Scientist: The target is the head decoration protein from Pseudodesulfovibrio: MTRKYSSYTSLEQVRFVGDHPVLMKPLTLLSSGTVREVKAGTVLGKVTASDKHTEWDVSASDGSQNADLILAETVNVPASGDEKSVAYRHGEFLEIGLTFDPDANAAQILAAKDVLEAKGVYIK

The starting nanobody, numbered sequentially like the target, is: QVQLVESGGGSVQAGGSLRLSCAASGSFYRILEVGWFRQAPGKEREGVAALLVGIGATYYADSVKGRFTVSLDNAKNTVYLQMNSLKPEDTALYYCAAFVVLSDSSGDLSLQAYWGQGTQVTVSA

Predicted complex (target, then binder):
């Protein structure tokens, strides 16, 4: 499997609007034992041990409690075998278009937004 | 392999409207993002509008904000640029560009940018 994006989509070859570059990266979404749909705009966290992603989970301790990326496309993740996809690692996004952990409170969501903004994922 | 086809360009008087289309065809897994660009003679190509297809987010250059609207027809795999209240300074060759996910025979994903040929928009005073 090619694991690298050709990088041309993150460079000056295509500039979409003004000073707001949209940068993407490939990733793998972990299966969870059941088929599930993960919608575009879902905030993702990274499981440190596997370097793979799942929905941002405020109650986790495996690394996925730290907001990392925004899923770029709606995908169906199989019960086993994980699913490859693409996520945004830079850009400016309206909060209304994003999905956070439904168990998160307002302070936890604010903290996640701060983490994302520090990485170049700006939320307005 | 992947082809973007613009249409809808033409000549119009100031204050008029045009709708540009960008239709994607060919062998691809999905389109993640479409952008509209323009280039007037003697100027650099500039971004006009963008649509992040999965999230539905739209972006506009300040010079067209409030006048131009990008939209998507999922059934036709076609993105539109509605241009209202056109001005002579909107005169340019307009290009569609798209970020497309390709899947090779090994199942590896790659992201590739494709450009259309351009369609001329001319706005007379």
């Amino acid at each position: 499997m090619t694991r690298k994006y050709s990088s041309y989509t993150s460079l000056e070859q295509v500039r979409f609007v003004g000073d707001h570059p949209v940068l993407m990266k490939p990733l793998t979404l972990l299966s969870s034992g059941t088929v599930r749909e993960v919608k575009a705009g879902t905030v993702l966290g990274k499981v440190t041990a596997s370097d793979k992603h799942t929905e941002w989970d405020v109650s986790a301790s495996d690394g996925s409690q730290n907001a990392d990326l925004i899923l770029a496309e709606t995908v169906n993740v199989p019960a086993s075998g994980d699913e490859k996809s693409v996520a945004y690692r830079h850009g400016e996004f309206l909060e209304i278009g994003l999905t956070f952990d439904p168990d998160a409170n307002a302070a936890q969501i604010l903290a996640a937004k701060d983490v994302l903004e520090a990485k170049g994922v700006y939320i307005k | 392999q992947v082809q973007l086809v613009e249409s809808g360009g033409g000549s119009v008087q100031a204050g008029g409207s045009l709708r540009l289309s960008c239709a994607a065809s060919g062998s691809f897994y999905r389109i993640l993002e479409v952008g509209w660009f323009r280039q007037a003679p003697g100027k650099e190509r500039e971004g006009v509008a963008a649509l992040l297809v999965g999230i539905g987010a739209t972006y506009y250059a300040d010079s067209v904000k409030g006048r131009f609207t990008v939209s998507l027809d999922n059934a036709k795999n076609t993105v539109y640029l509605q241009m209202n209240s056109l001005k002579p300074e909107d005169t340019a060759l307009y290009y569609c560009a798209a970020f497309v996910v390709l899947s090779d025979s090994s199942g590896d994903l790659s992201l590739q940018a494709y450009w259309g040929q351009g369609t001329q928009v001319t706005v007379s005073a």

All structures and outcomes here are computed rather than measured, so real binding may differ.

Does G54L/Y59F/L111A make a better binder? Binder G54 grazes target A40 and A72, L111 rests on target M24, and Y59 meets target V17 and E92, hydrogen-bonding to the latter's backbone.

Colleague: No, it's predicted to be a poorer binder, so the start remains our baseline. No reliable pose emerges. Phenylalanine lacks the hydroxyl for that hydrogen bond and alanine offers less packing surface, so either loss could contribute.

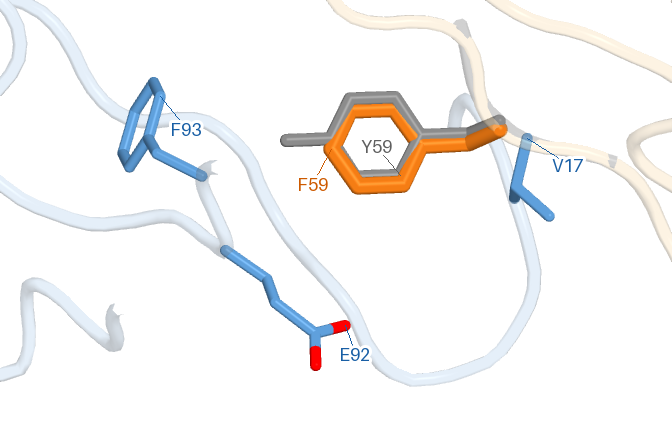
Y59F overlaid on the earlier pose, with the old side chain gray, the new one orange, and target V17, E92 and F93 blue. Throughout, dashed lines are the polar contacts of just the one model drawn; the description keeps to bonds found in a majority of the models.

Scientist: Is binding impaired by G35E/L52F/L109F? Binder G35 brushes target F16, L52 sits against target V22, Y88 and F93, and L109 skims target K84 and S85.

Colleague: Yes, the prediction is impaired binding, with the pose unresolved. One possible cost is putting glutamate's charge beside the target's nonpolar F16.

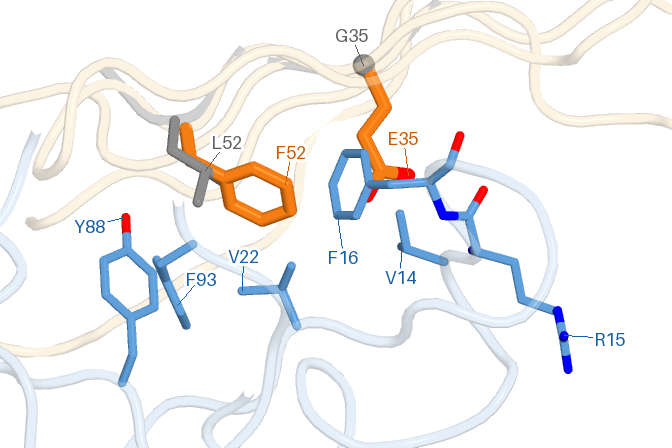
L52F and G35E overlaid on the earlier pose, near target F16, V22, Y88 and F93.

Scientist: Would E33Q/F99M/V100F hold the target more firmly? Binder E33, in CDR1, contacts target F16 and V22. In CDR3, F99 contacts target V14, F16 and M24, while V100 has no lasting partner.

Colleague: Yes, more firmly as modelled, and this becomes the baseline. Q33 lies against target F16 and M24, M99 keeps only target M24, and F100 stays unengaged. Removing a charge from a hydrophobic patch may help, though no replacement is tested alone.

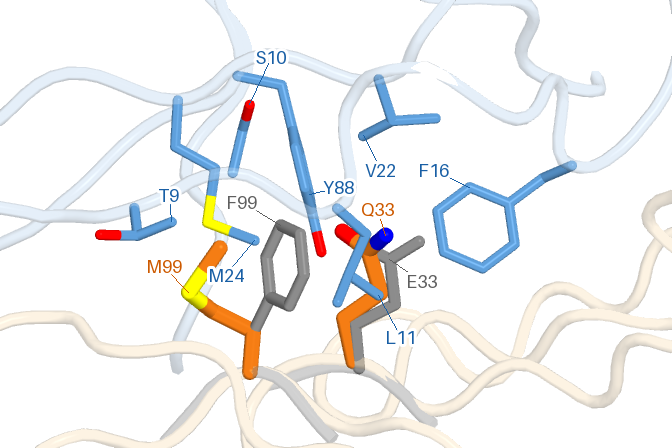
E33Q and F99M with target L11, F16, V22 and M24.

Scientist: Would you keep L32F/A50K/Y59G or drop it? Binder L32 touches target M24, E73 and V86, A50 touches target F16, and Y59 still engages target V17 and E92.

Colleague: Drop it; predicted binding suffers badly. There is no dependable pose to inspect, but glycine removes both tyrosine's ring and its hydrogen bond, and the larger residues might crowd the interface.

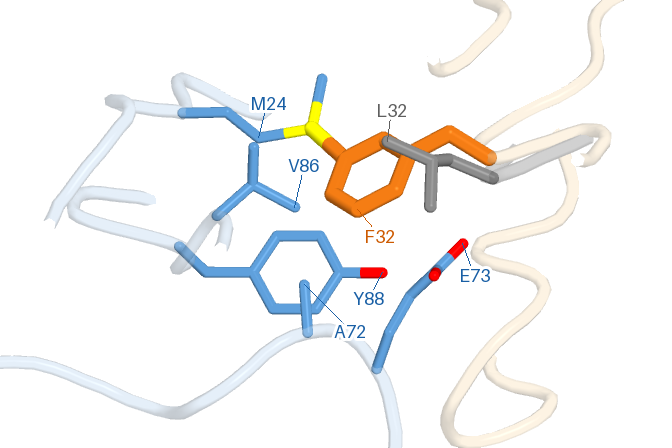
L32F with target M24, E73 and V86.

Scientist: Does Y29S/V34A/L102F still hold on as well? In CDR1, Y29 just reaches target R3 and V34 grazes target F16. CDR3's L102 makes no steady contact.

Colleague: Yes, and far better by prediction, making it the new baseline. None of the new residues consistently touches the target, although binder L109 gains packing against target S85. The contacts don't explain so large a gain; altered loop shape is one possibility.

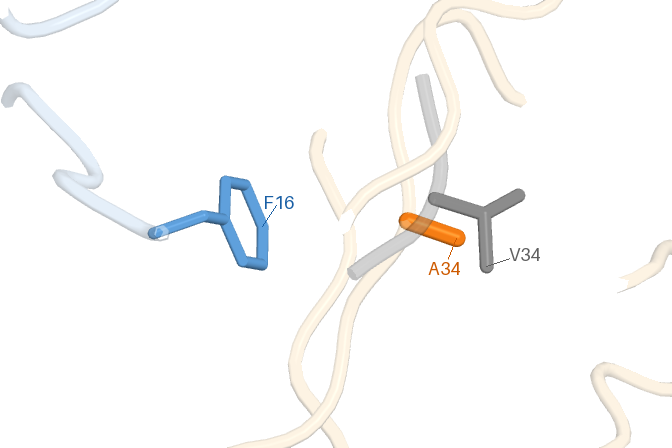
V34A with target F16.

Scientist: Is R30M/L52I/G54Y favourable? Binder R30 forms a salt bridge with target E73, L52 leans on target V22 and Y88, and G54 skims target A40, A72 and E73.

Colleague: No, it's computed to be strongly unfavourable, with no trustworthy pose. Methionine cannot form the salt bridge, and tyrosine may not fit where glycine sits.

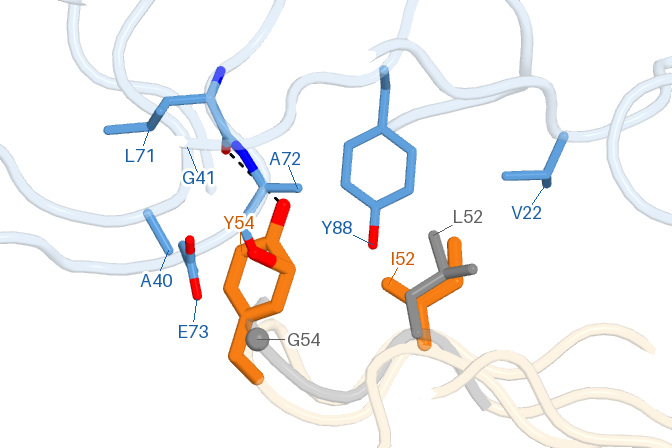
G54Y and L52I with target V22, A40, A72 and Y88.

Scientist: Is A34W/A50K/L52Y a better binder than the baseline? Binder A34 has no stable contact. In CDR2, A50 meets target F16, and L52 meets target V22 and Y88.

Colleague: No, they're predicted to be on par, so the baseline stays. W34 brushes target F16, while K50 packs against it and hydrogen-bonds to target V17's backbone. Y52 adds target F93 and a bond to target E92's backbone, but binder Y59 loses its own bond there. Gains and losses may cancel.

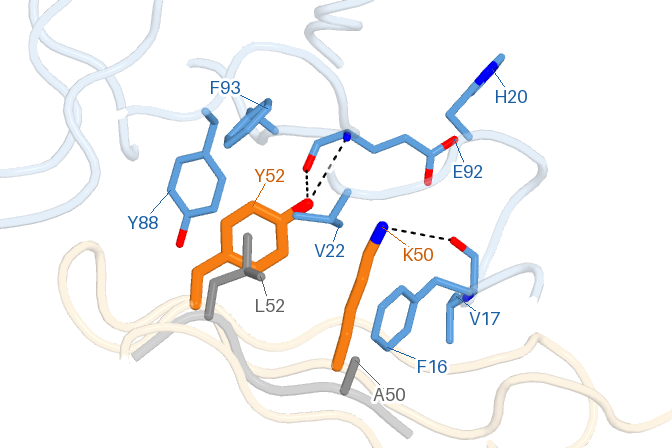
L52Y and A50K with target F16, V17, E92 and F93.

Scientist: Does L111F/A113M/Y114S, in CDR3, impair binding? L111 covers target M24, K25, P26 and V86. A113 lightly touches target Y8, and Y114 grazes target K4, Y5 and S6.

Colleague: Yes, modelled binding is impaired. The pose shifts, and although M113 reaches target V14 and F16, F111 keeps only target P26 and V86, and S114 disengages. Leucine may fit that stretch of strand better than a flat ring.

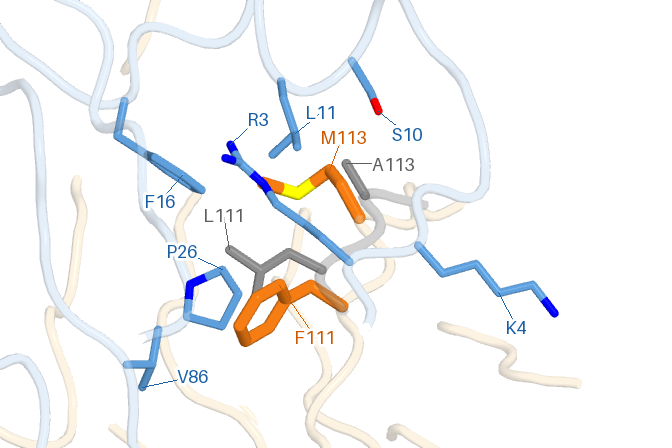
L111F and A113M with target F16, P26 and V86.

Scientist: Would Q33D/A34G/I55F give a firmer hold? Binder Q33 now touches target V22 and M24, A34 has no regular partner, and CDR2's I55 nestles among target A40, G41, Y88 and F93.

Colleague: No, the expected hold is less firm. D33 switches to target F16 and Y88, hydrogen-bonding to the latter, and G34 grazes target F16. F55 adds target I70, A72 and L98. Returning a negative charge to binder position 33 may outweigh the extra contacts.

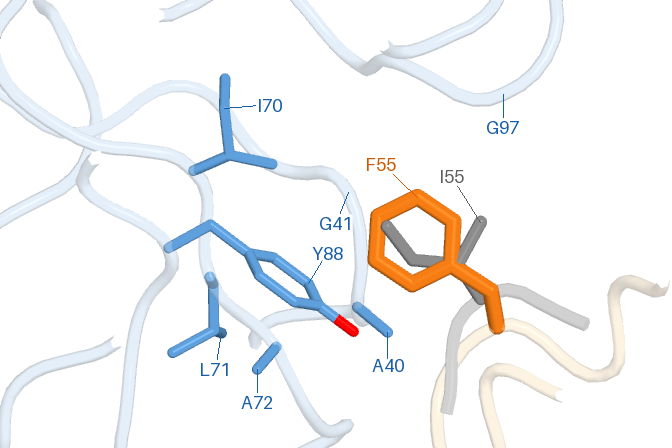
I55F with target A40, G41, I70, A72 and Y88.

Scientist: Would you keep or drop A34G/I55F/M99F? Binder A34 and I55 start as before, and M99 rests on target M24.

Colleague: Drop it; computed binding suffers greatly. The pose moves, with F55 again reaching further and F99 spanning target L11, V14, F16 and M24. Both designs containing A34G/I55F lose, which casts suspicion on that pair without separating glycine's flexibility from phenylalanine's bulk.

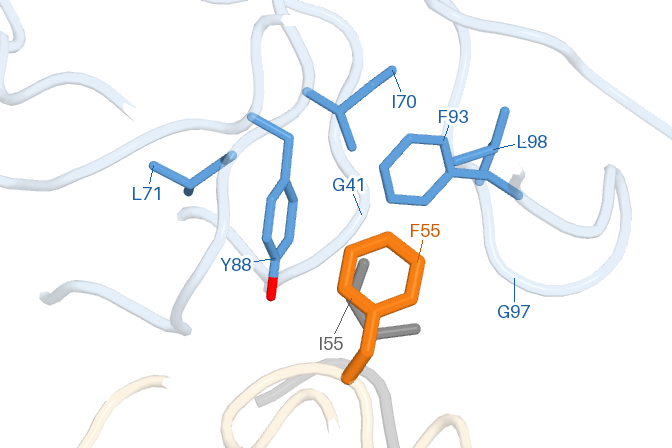
I55F with target I70, Y88, F93 and L98.

Scientist: Does L109F/S110T/Y114W hold on as well as the baseline? Binder L109 lies along target K84 and S85, S110 has no steady contact, and Y114 skims target K4 to S6.

Colleague: No, it's predicted to hold on much less well. F109 adds target V86, T110 remains unengaged, and W114 only brushes target S7. These contacts offer no clear explanation.

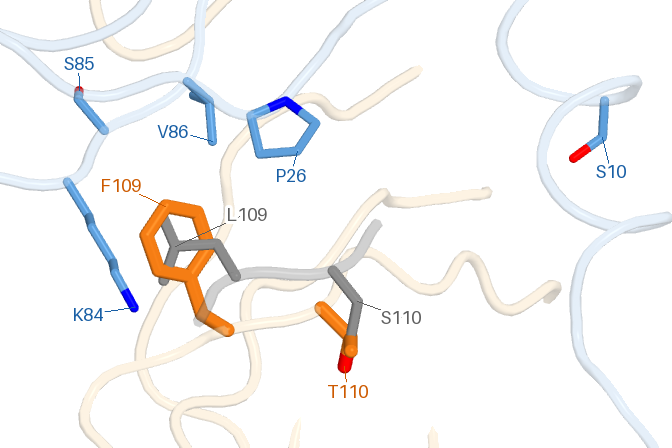
L109F and S110T with target K84, S85 and V86.

Scientist: Is A34Y/A50Y/L52W a favourable change? Binder A34 lacks a consistent partner, A50 touches target F16, and L52 touches target V22 and Y88.

Colleague: No, very unfavourable in the prediction. The larger rings find no new partners, while binder I55 loses target G41 and Y59 loses its hydrogen bond to target E92. Their bulk may displace neighbouring CDR2 residues.

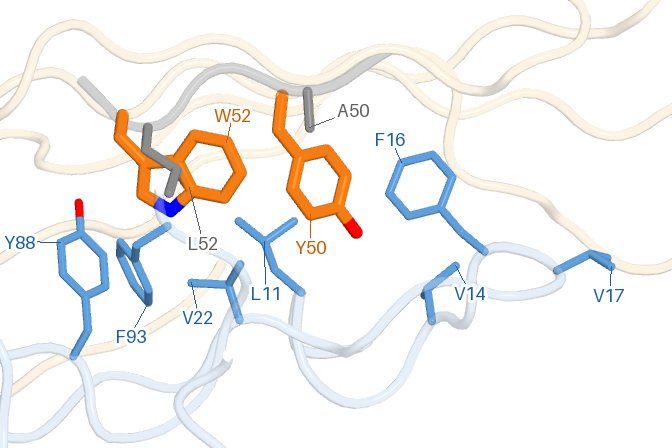
L52W and A50Y with target F16, V22 and Y88.

Scientist: Does Q112V alone make a better binder? This CDR3 glutamine only grazes target Y8.

Colleague: No, a far poorer one as modelled, without a reliable pose. That faint contact doesn't account for the loss. Valine is nonpolar and branches close to the backbone, so it might disturb the loop's shape.

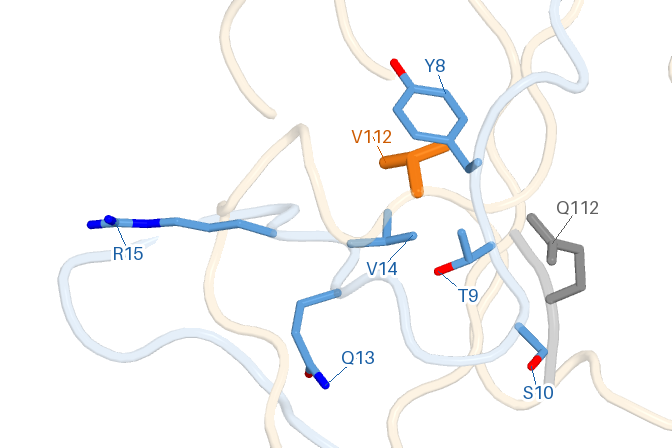
Q112V overlaid on the earlier pose, near target Y8, T9 and S10.

Scientist: Is binding impaired by I55R? The binder's isoleucine sits among target A40, G41, Y88 and F93.

Colleague: Yes, predicted binding is severely impaired. Of those partners, arginine retains only target Y88. This replacement stands alone, and the likely reason is that a long, charged side chain suits this nonpolar patch poorly.

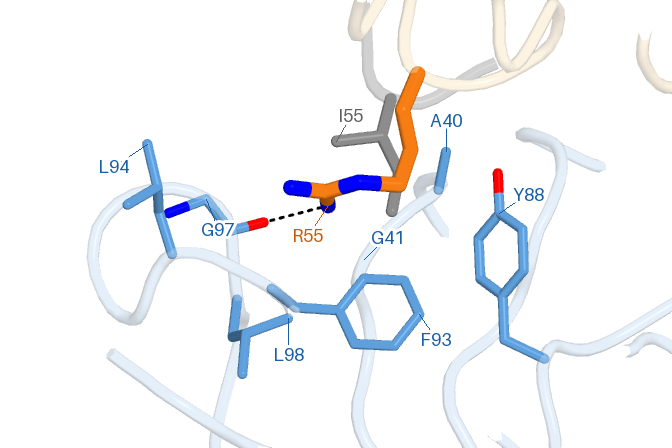
I55R with target A40, G41, Y88 and F93.

Scientist: Would R30Y/L32G/L109P hold more firmly? Binder R30 pairs with target E73, L32 contacts target M24 and V86, and L109 contacts target K84 and S85.

Colleague: No, it's expected to hold much less firmly. Y30 touches target E73 without a salt bridge, and G32 scarcely reaches target M24 and Y88. P109 adds target P26 and V86, but the CDR1 losses may matter more.

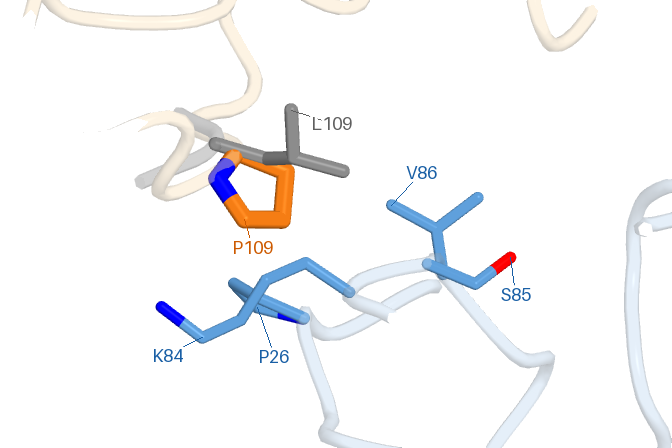
L109P with target P26, K84, S85 and V86.

Scientist: Would you keep L32I or drop it? That CDR1 leucine rests against target M24 and V86.

Colleague: Keep it; predicted binding improves, and it becomes the baseline. I32 retains target M24 and trades target V86 for A72 and E73. Binder W115 gains target R3, while R30 loses packing on target E73 but keeps the salt bridge. Since size and hydrophobicity hardly change, isoleucine's branching probably fits better.

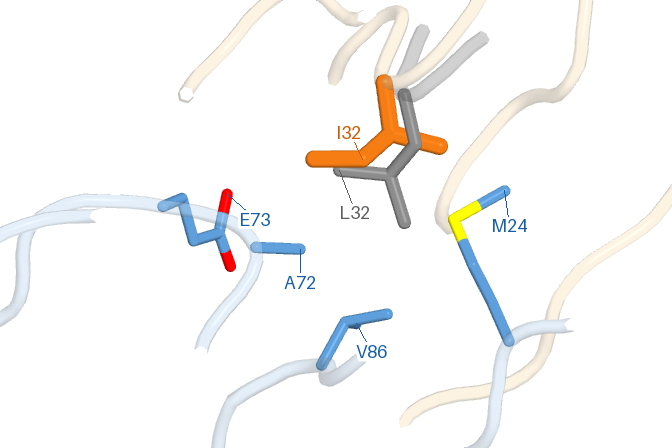
L32I with target M24, A72, E73 and V86.

Scientist: Does G35I/A50S/L109W still hold on as well? Binder G35 brushes target F16, A50 packs against it, and L109 meets target K84 and S85.

Colleague: No, less well by prediction. The pose shifts and W109 adds target V86, but I35 still only grazes target F16 and S50 loses it. Binder Y59 also leaves target V17. Looser packing around those target residues may be the cost.

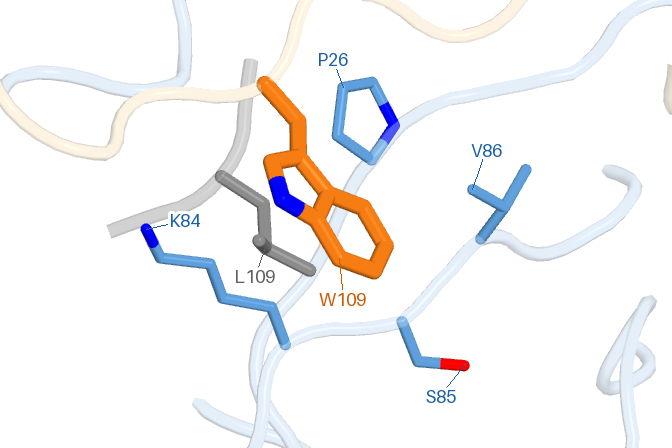
L109W with target P26, K84, S85 and V86.

Scientist: Which design is best overall?

Colleague: The one combining E33Q/F99M/V100F, Y29S/V34A/L102F and L32I. It has a confidently modelled interface and is predicted to bind far better than the start: QVQLVESGGGSVQAGGSLRLSCAASGSFSRIIQAGWFRQAPGKEREGVAALLVGIGATYYADSVKGRFTVSLDNAKNTVYLQMNSLKPEDTALYYCAAMFVFSDSSGDLSLQAYWGQGTQVTVSA

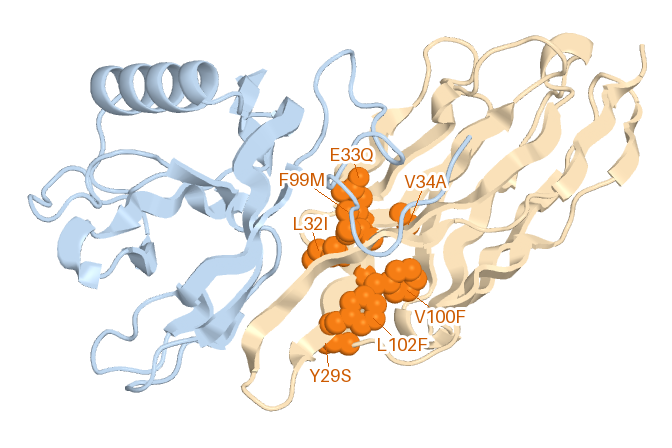
The final complex, with the target pale blue, the binder pale orange, and side chains that differ from the start as orange spheres.

Scientist: What does this target want from a binder?

Colleague: The predictions favour medium-sized hydrophobic side chains: I55 against target A40, G41, Y88 and F93, L52 against target V22, Y88 and F93, and binder I32, M99 and L111 around target M24, beside the binder's neutral Q33. Binder A50 meets target F16, and L109 lines target K84 and S85.

Polar contacts complete the interface. Binder R30 and D108 form salt bridges with target E73 and K84 respectively, Y59 hydrogen-bonds to target E92's backbone, and binder Q112, Y114 and W115 engage the target's N-terminal loop.

Single replacements give the clearest advice: favour isoleucine at binder positions 32 and 55, and avoid arginine at 55 and valine at 112. Combined replacements more tentatively warn against acids near target F16, losing binder R30 or Y59, and adding bulky rings at the interface, which often gains contacts without improving predicted binding.